# Tuning a nanobody against a HicB family antitoxin

The target, a HicB family antitoxin from Lactiplantibacillus mudanjiangensis: MTETWRVYPVIMSYVPANQPTPYLVEIPAFQGETQGRSVADGMRQARTYMGLAASELIVRGKEVPASETHLPVVSAPTIVTLVEVEIGQV

The starting nanobody: QVQLQESGGGLVQAGGSLRLSCAASGTIFFLSNMGWYRQAPGKQREWVAGINNGGTTNYADFVKGRFTISRDNAKNTVFLQMNSLKPEDTAVYYCNRFRWRTGEPDGPWGKGTQVTVSS

Predicted starting complex, target first:
Amino acid sequence: MTETWRVYPVIMSYVPANQPTPYLVEIPAFQGETQGRSVADGMRQARTYMGLAASELIVRGKEVPASETHLPVVSAPTIVTLVEVEIGQV
Amino acid sequence: QVQLQESGGGLVQAGGSLRLSCAASGTIFFLSNMGWYRQAPGKQREWVAGINNGGTTNYADFVKGRFTISRDNAKNTVFLQMNSLKPEDTAVYYCNRFRWRTGEPDGPWGKGTQVTVSS
Repeated sequence: MTETWRVYPVIMSYVPANQPTPYLVEIPAFQGETQGRSVADGMRQARTYMGLAASELIVRGKEVPASETHLPVVSAPTIVTLVEVEIGQV
Repeated sequence: QVQLQESGGGLVQAGGSLRLSCAASGTIFFLSNMGWYRQAPGKQREWVAGINNGGTTNYADFVKGRFTISRDNAKNTVFLQMNSLKPEDTAVYYCNRFRWRTGEPDGPWGKGTQVTVSS
């Protein structure tokens, strides 16, 4: 089966000194990072990051990471969630 | 394959200014955090300044107020404006991708660009 939509863990940490985007966002499946203005913005930025990174991997003939549903263990107040991304969307 | 090409170095008198450029290829530049490092002879390479993919900047204490990092995503280029240069700023300057949280470089090194500040 071809999987068009995949899910990946995203870890967000609140760093108030990092204004205007105090939410630092880790994206382990792509060894990536970004940031956001809020939790919701951080999730949107992560989705955008992963979509663009996946498209670049495809263009270069590289494998896109398989979906990962196992969330890393984190300590409050760090936030971890799954973010869905459409593979092949540019 | 990431490739980095630094330029803009040279010889300048103390108090002078230089603007360094770094052209990046083989990476998705606008997703990358970009930073400048320097290495003086016989010393370890040290972080100078960084700019994340959202445009937020951070600086090492020894250059804060004198150096300005910027980026032009359309040209895949990061810049370092260096003002009020001192002889202790003499070093080879390198750009690289880096991890914003830790400051650790995350790509290969280019050849660098020599900055020499005379007294």

The site spans a helical surface (target Y49, L52, E56 and R60), neighboring strands (L24 and Q31 to Q35) and a loop (N18 to T21). The nanobody's CDR1 lies mainly against the helical surface, while CDR2 and CDR3 meet the strands. Numbering runs sequentially along each chain rather than following an antibody scheme.

All structures and binding outcomes here are computer predictions, not measurements. Each mutant is made from the current lead, the best design so far, and compared with it.

## The CDR loops across the site

The first mutation is N52->D in CDR2, where the asparagine hydrogen bonds to target Q35. The mutant is predicted to bind far worse, and the model cannot place it reliably. Aspartate keeps the shape but trades a hydrogen bond donor for a negative charge, which may be poorly tolerated near target E33.

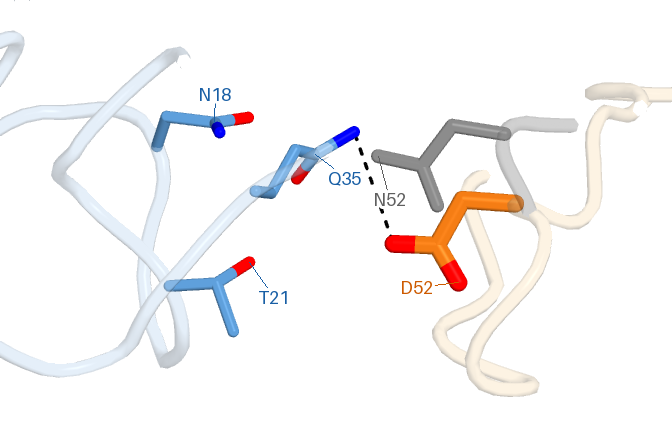
N52->D beside target N18, T21 and Q35, with the old side chain in gray, the new one in orange and target residues in blue. Throughout, dashed lines are the polar contacts of just the one model drawn; the text counts only contacts that most of the models share.

Next comes T56->S + R99->N + G103->K. Nanobody T56 grazes the target's N18 to T21 loop, R99 forms a salt bridge with E33 and a hydrogen bond to the Q31 backbone, and G103 has no lasting contact. Together the mutations are expected to hurt badly, and no dependable pose emerges. Losing the arginine is a plausible cause, but three simultaneous changes cannot be separated.

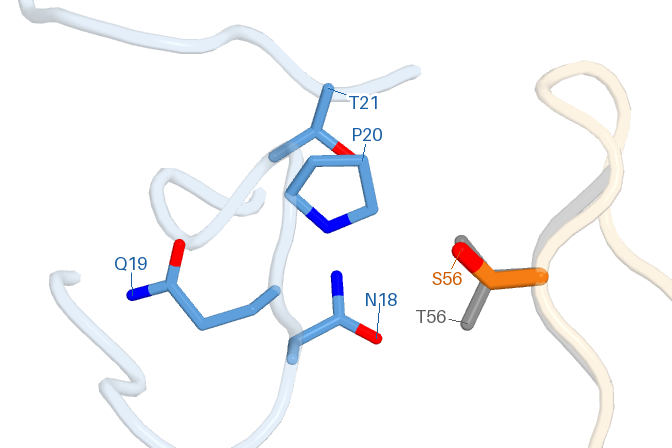
T56->S near target N18, Q19, P20 and T21, with the mutant laid onto the earlier design's pose.

L31->A shortens a CDR1 leucine that rests against target Y49 and L52. Predicted binding is far worse, with no settled pose. A methyl group probably cannot cover the hydrophobic patch that leucine fills.

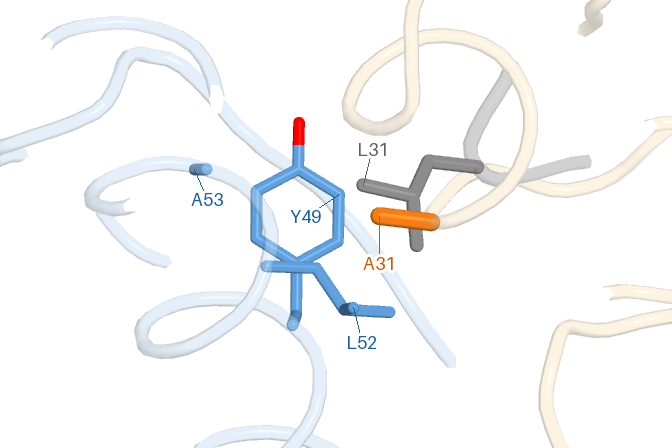
L31->A with target Y49, L52 and A53.

T27->E replaces a CDR1 threonine that only brushes target R60. This is expected to hurt, and the binding mode becomes uncertain. Although glutamate could in principle pair with R60, target E56 is also nearby and may repel it.

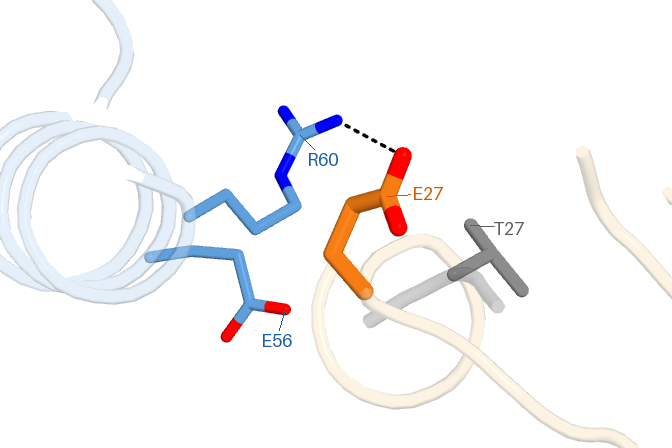
T27->E near target E56 and R60.

## CDR3 on the strands, CDR1 on the helix

W100->T changes a CDR3 tryptophan that hydrogen bonds to target N18, leans on L24 and uses its backbone to bond with E33. The mutant is predicted to bind better and becomes the current lead. Threonine keeps the L24 packing and the backbone bond and adds another hydrogen bond to E33. That may outweigh the loss of the N18 bond and of nanobody N52's bond to Q35.

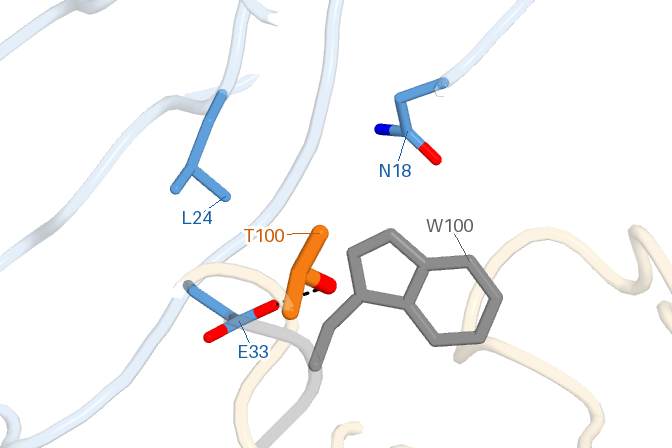
W100->T with target N18, L24 and E33.

L31->D puts an acid in place of the leucine, which in this lead sits against target Y49 and A53. The mutation is expected to hurt greatly, leaving no trustworthy pose. Like alanine, aspartate removes hydrophobic bulk, and burying its charge would probably add a further cost.

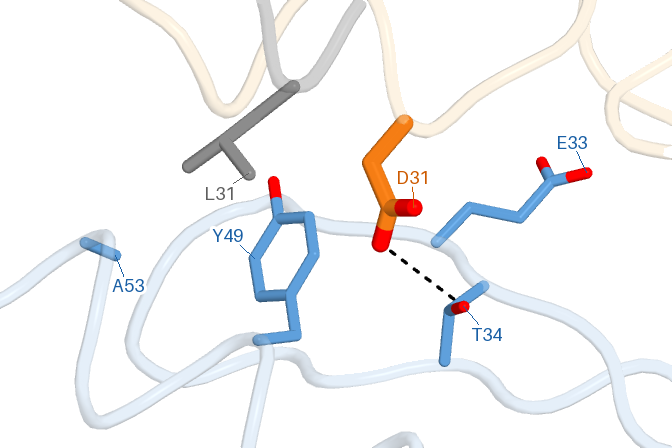
L31->D among target E33, T34, Y49 and A53.

R99->K swaps the arginine that engages target E33 and the Q31 backbone for another basic residue. Predicted binding is about the same, so arginine stays. Lysine keeps the Q31 bond but not the salt bridge, while nanobody N52 regains its bond to Q35. The precise pairing may matter less than having a long, positive side chain here.

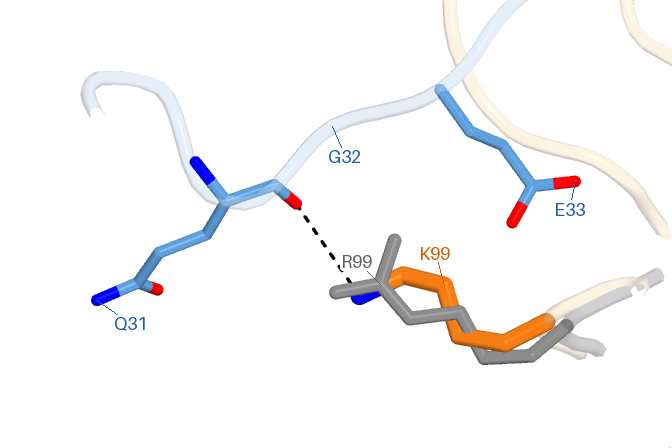
R99->K beside target Q31, G32 and E33.

## Around target Q35 and E33

G54->L adds a side chain in CDR2, where glycine hardly reaches target Q35. It is expected to help, and the mutant takes over as the current lead. Leucine lies against Q35 and Q45, and nanobody N53 shifts a hydrogen bond from the E33 backbone to T34. The likely benefit is filling empty space, since even polar glutamines offer methylene groups to pack against.

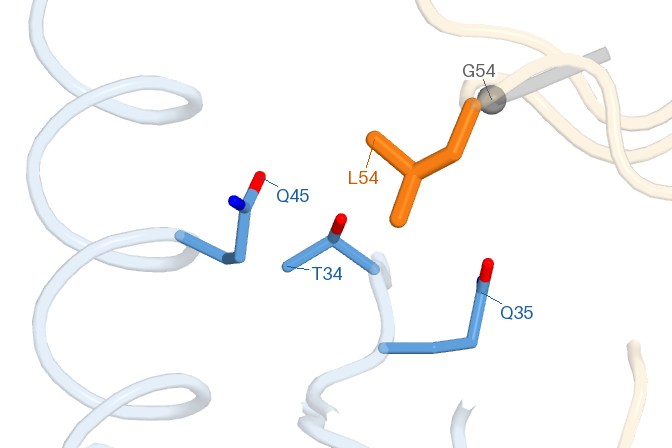
G54->L with target T34, Q35 and Q45.

N52->H alters the asparagine that, in this lead, both contacts and hydrogen bonds to target Q35. The mutant is predicted to bind much worse. Histidine still touches Q35 but makes no hydrogen bond. Nanobody L54 loses its Q35 contact and R99 loses its bonds to Q31 and E33, although F30 gains a contact with E56 and N53 recovers its E33 backbone bond. The larger ring seems to disturb the fit well beyond its own position.

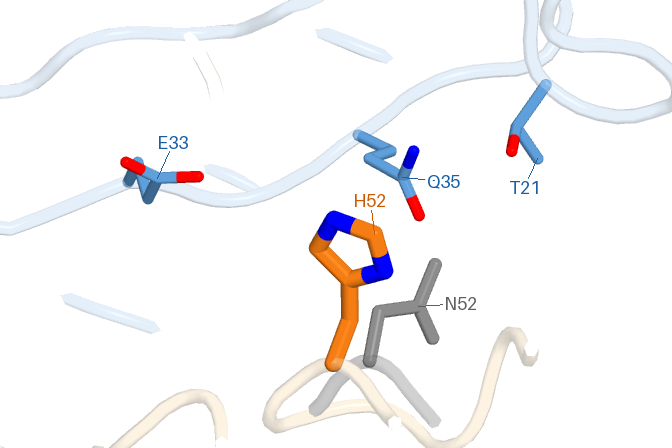
N52->H with target T21, E33 and Q35.

N33->S shortens a CDR1 residue that hydrogen bonds to target E33. Here too the prediction is for far worse binding. Serine scarcely contacts the glutamate, which suggests that a donor needs asparagine's reach to be useful.

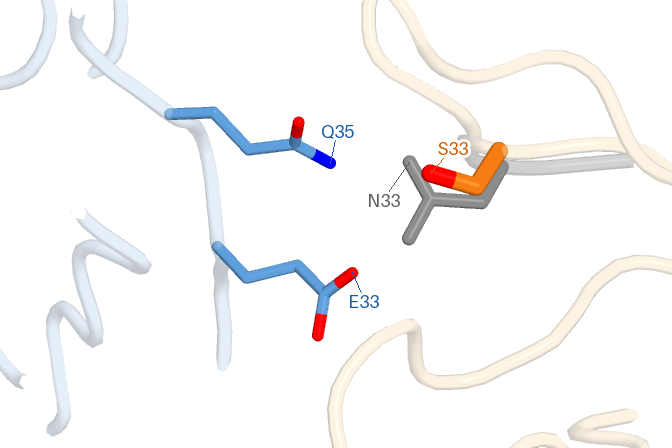
N33->S near target E33 and Q35.

R99->Q removes the charge from the residue that bonds to target E33 and the Q31 backbone. The change is expected to hurt. Glutamine makes neither bond and only skims E33, and nanobody R101 loses a hydrogen bond to target S13. Set beside the lysine result, this points to a need for positive charge, length or both.

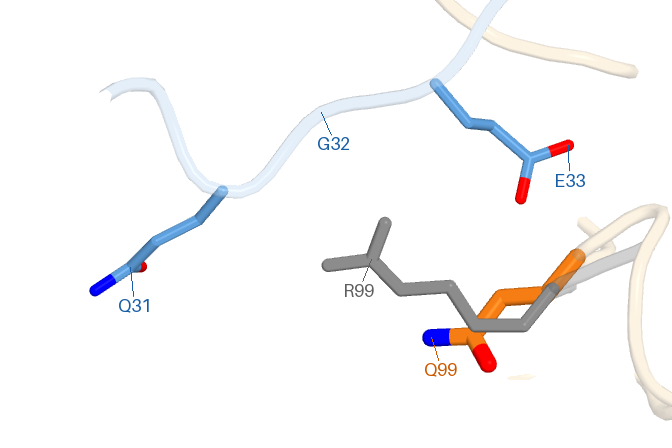
R99->Q beside target Q31, G32 and E33.

## The rim of the interface

E104->T changes a CDR3 residue with no persistent target contact. It is expected to make little difference and is not kept. Threonine also stays clear of the target, which probably explains the result.

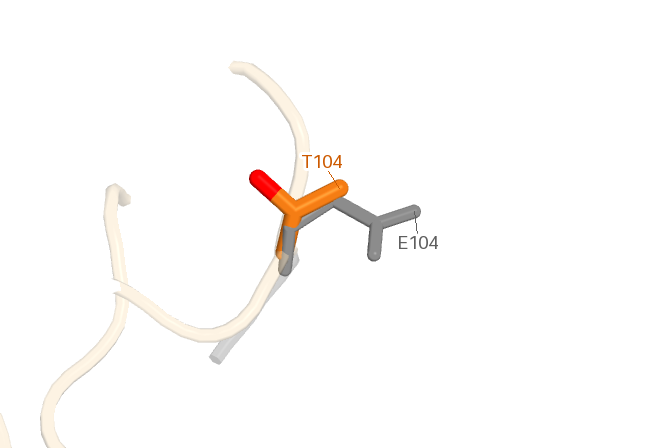
E104->T, with no target residue close enough to draw.

T27->I returns to the threonine at the edge of target R60. This mutant is predicted to bind better and becomes the current lead. The backbone at position 27 now hydrogen bonds to R60, while nanobody L54 loses its Q45 contact. Because the new bond does not involve the side chain, isoleucine may act indirectly, by favoring a loop shape that glutamate does not.

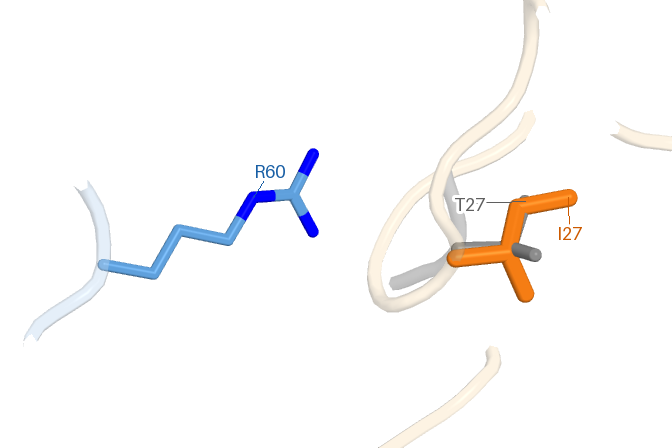
T27->I beside target R60.

T56->I replaces a CDR2 threonine lying just within reach of target Q19 and P20. Predicted binding is essentially unchanged, and the lead stands. Isoleucine does settle against P20 and T21, but an added contact at the rim need not bring a net gain.

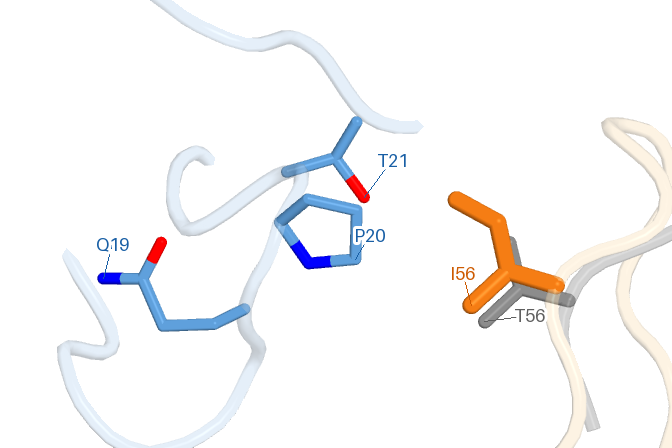
T56->I with target Q19, P20 and T21.

D106->E lengthens a CDR3 acid that has no stable contact with the target. The expected effect is neutral, so aspartate remains. Glutamate finds no partner either, and a new hydrogen bond from nanobody R99 to the target's G32 backbone brings no evident benefit.

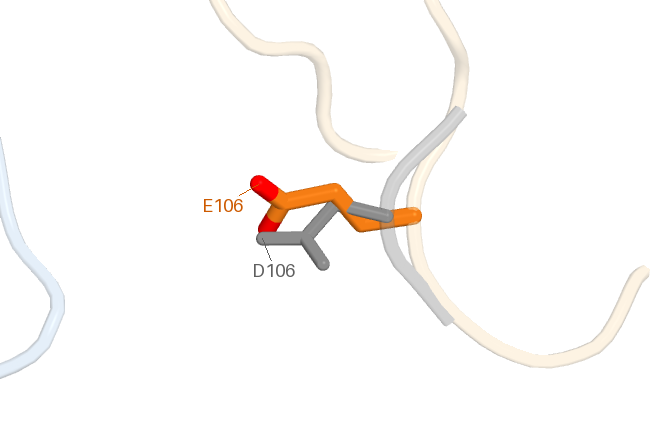
D106->E, with no target residue near enough to show.

## Position 100 and the surrounding loops

I28->L + L54->Q + T100->W touches all three CDRs. In the current lead, I28 rests on target E56, L54 rests on Q35, and T100 packs against L24 and bonds twice to E33. The combination is predicted to bind far worse.

L28 contacts target A53 and E56, and Q54 hydrogen bonds to T34, Q45 and the Q35 backbone. W100 bonds to N18 and keeps the backbone bond to E33, but it packs against Q35 instead of L24. Nanobody R99 loses its Q31 bond and R101 its salt bridge with target E26. The new polar contacts apparently fail to offset a poorer CDR3 fit, though no single mutation can be blamed.

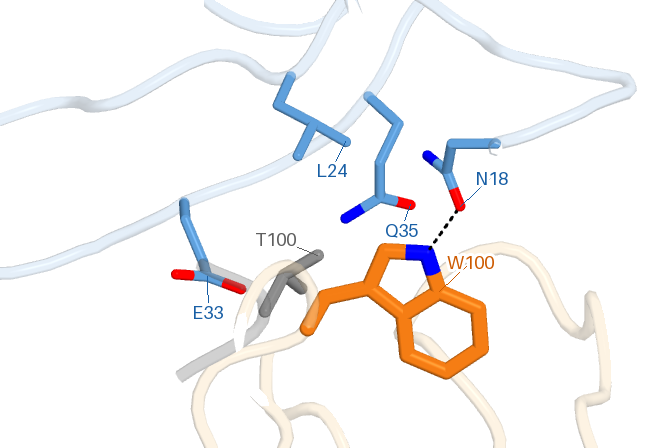
T100->W from this triple mutant, with target N18, L24, E33 and Q35.

T56->I + T100->W + G103->K starts from the same lead, with T56 grazing target Q19 and P20, T100 engaging L24 and E33, and G103 making no regular contact. This set is expected to help, and all three mutations enter the current lead.

I56 touches target T21, and K103 remains off the target. W100 packs against both L24 and Q35, bonds to N18 and keeps the backbone bond to E33. Nanobody L54 recovers its Q45 contact and R99 packs against E33, while R101 loses its S13 bond. T56->I alone was neutral and threonine had earlier outdone tryptophan, so the gain may depend on the combination or on the mutations acquired since.

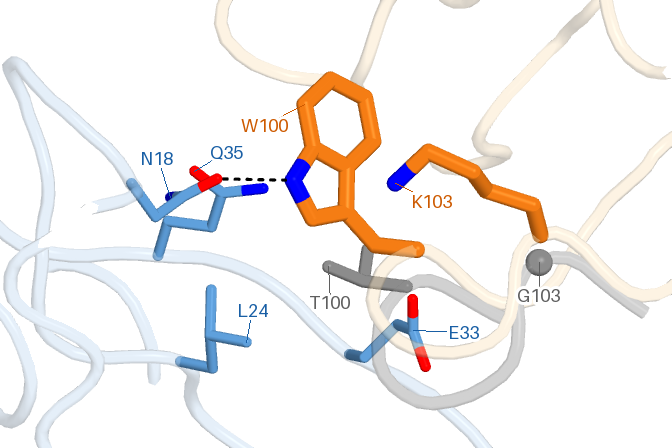
T100->W + G103->K, with target N18, L24, E33 and Q35.

W100->N replaces that tryptophan, with its contacts to target N18, L24, E33 and Q35, by a small amide. The mutant is predicted to bind much worse. Asparagine keeps the backbone bond to E33 and hydrogen bonds to Q35, but gives up the N18 bond and the packing. Tryptophan and threonine can both cover L24, so that nonpolar contact may be the important loss.

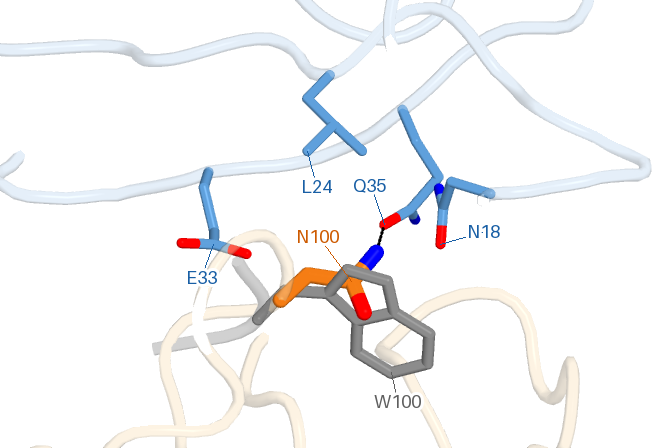
W100->N with target N18, L24, E33 and Q35.

## What this target wants

The best design carries T27->I + G54->L + T56->I + G103->K, with position 100 back at its original tryptophan. It is predicted to bind far better than the starting nanobody, and its interface is modelled with confidence.

Its sequence: QVQLQESGGGLVQAGGSLRLSCAASGIIFFLSNMGWYRQAPGKQREWVAGINNLGITNYADFVKGRFTISRDNAKNTVFLQMNSLKPEDTAVYYCNRFRWRTKEPDGPWGKGTQVTVSS

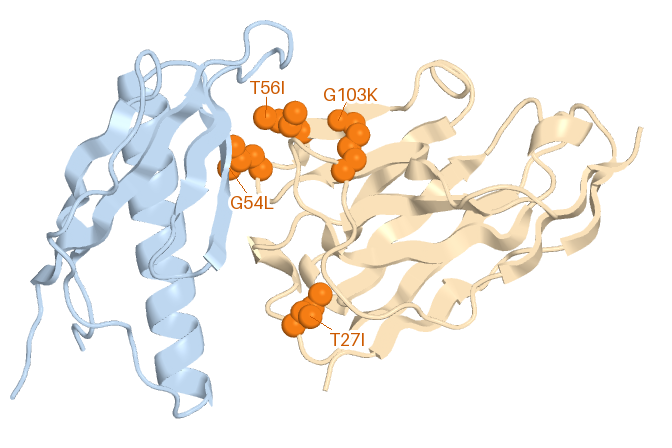
The final complex, with the target in pale blue, the nanobody in pale orange and side chains that differ from the start as orange spheres.

On the helical surface, the predictions favor hydrophobic cover. Nanobody L31 sits on target Y49, L52 and A53, flanked by F30 on L52 and I28 on E56. Position 31 takes neither alanine nor aspartate, and at position 27 isoleucine is preferred to threonine or glutamate.

On the strands, they favor surrounding target E33 with a hydrogen bond from N33, a long basic side chain at 99 and the backbone of residue 100. The side chain at 100 should pack against target L24, as tryptophan or threonine can, depending on the rest of the design. In CDR2, they favor keeping N52, with N53 bonding to target T34 and leucine at 54 filling the space by Q35 and Q45.

Positions 104 and 106 tolerate the changes tried, as does 56 with isoleucine. The changes the predictions argue against are acids at 27, 31 or 52, histidine at 52, a shorter donor at 33, a neutral amide at 99 and asparagine at 100.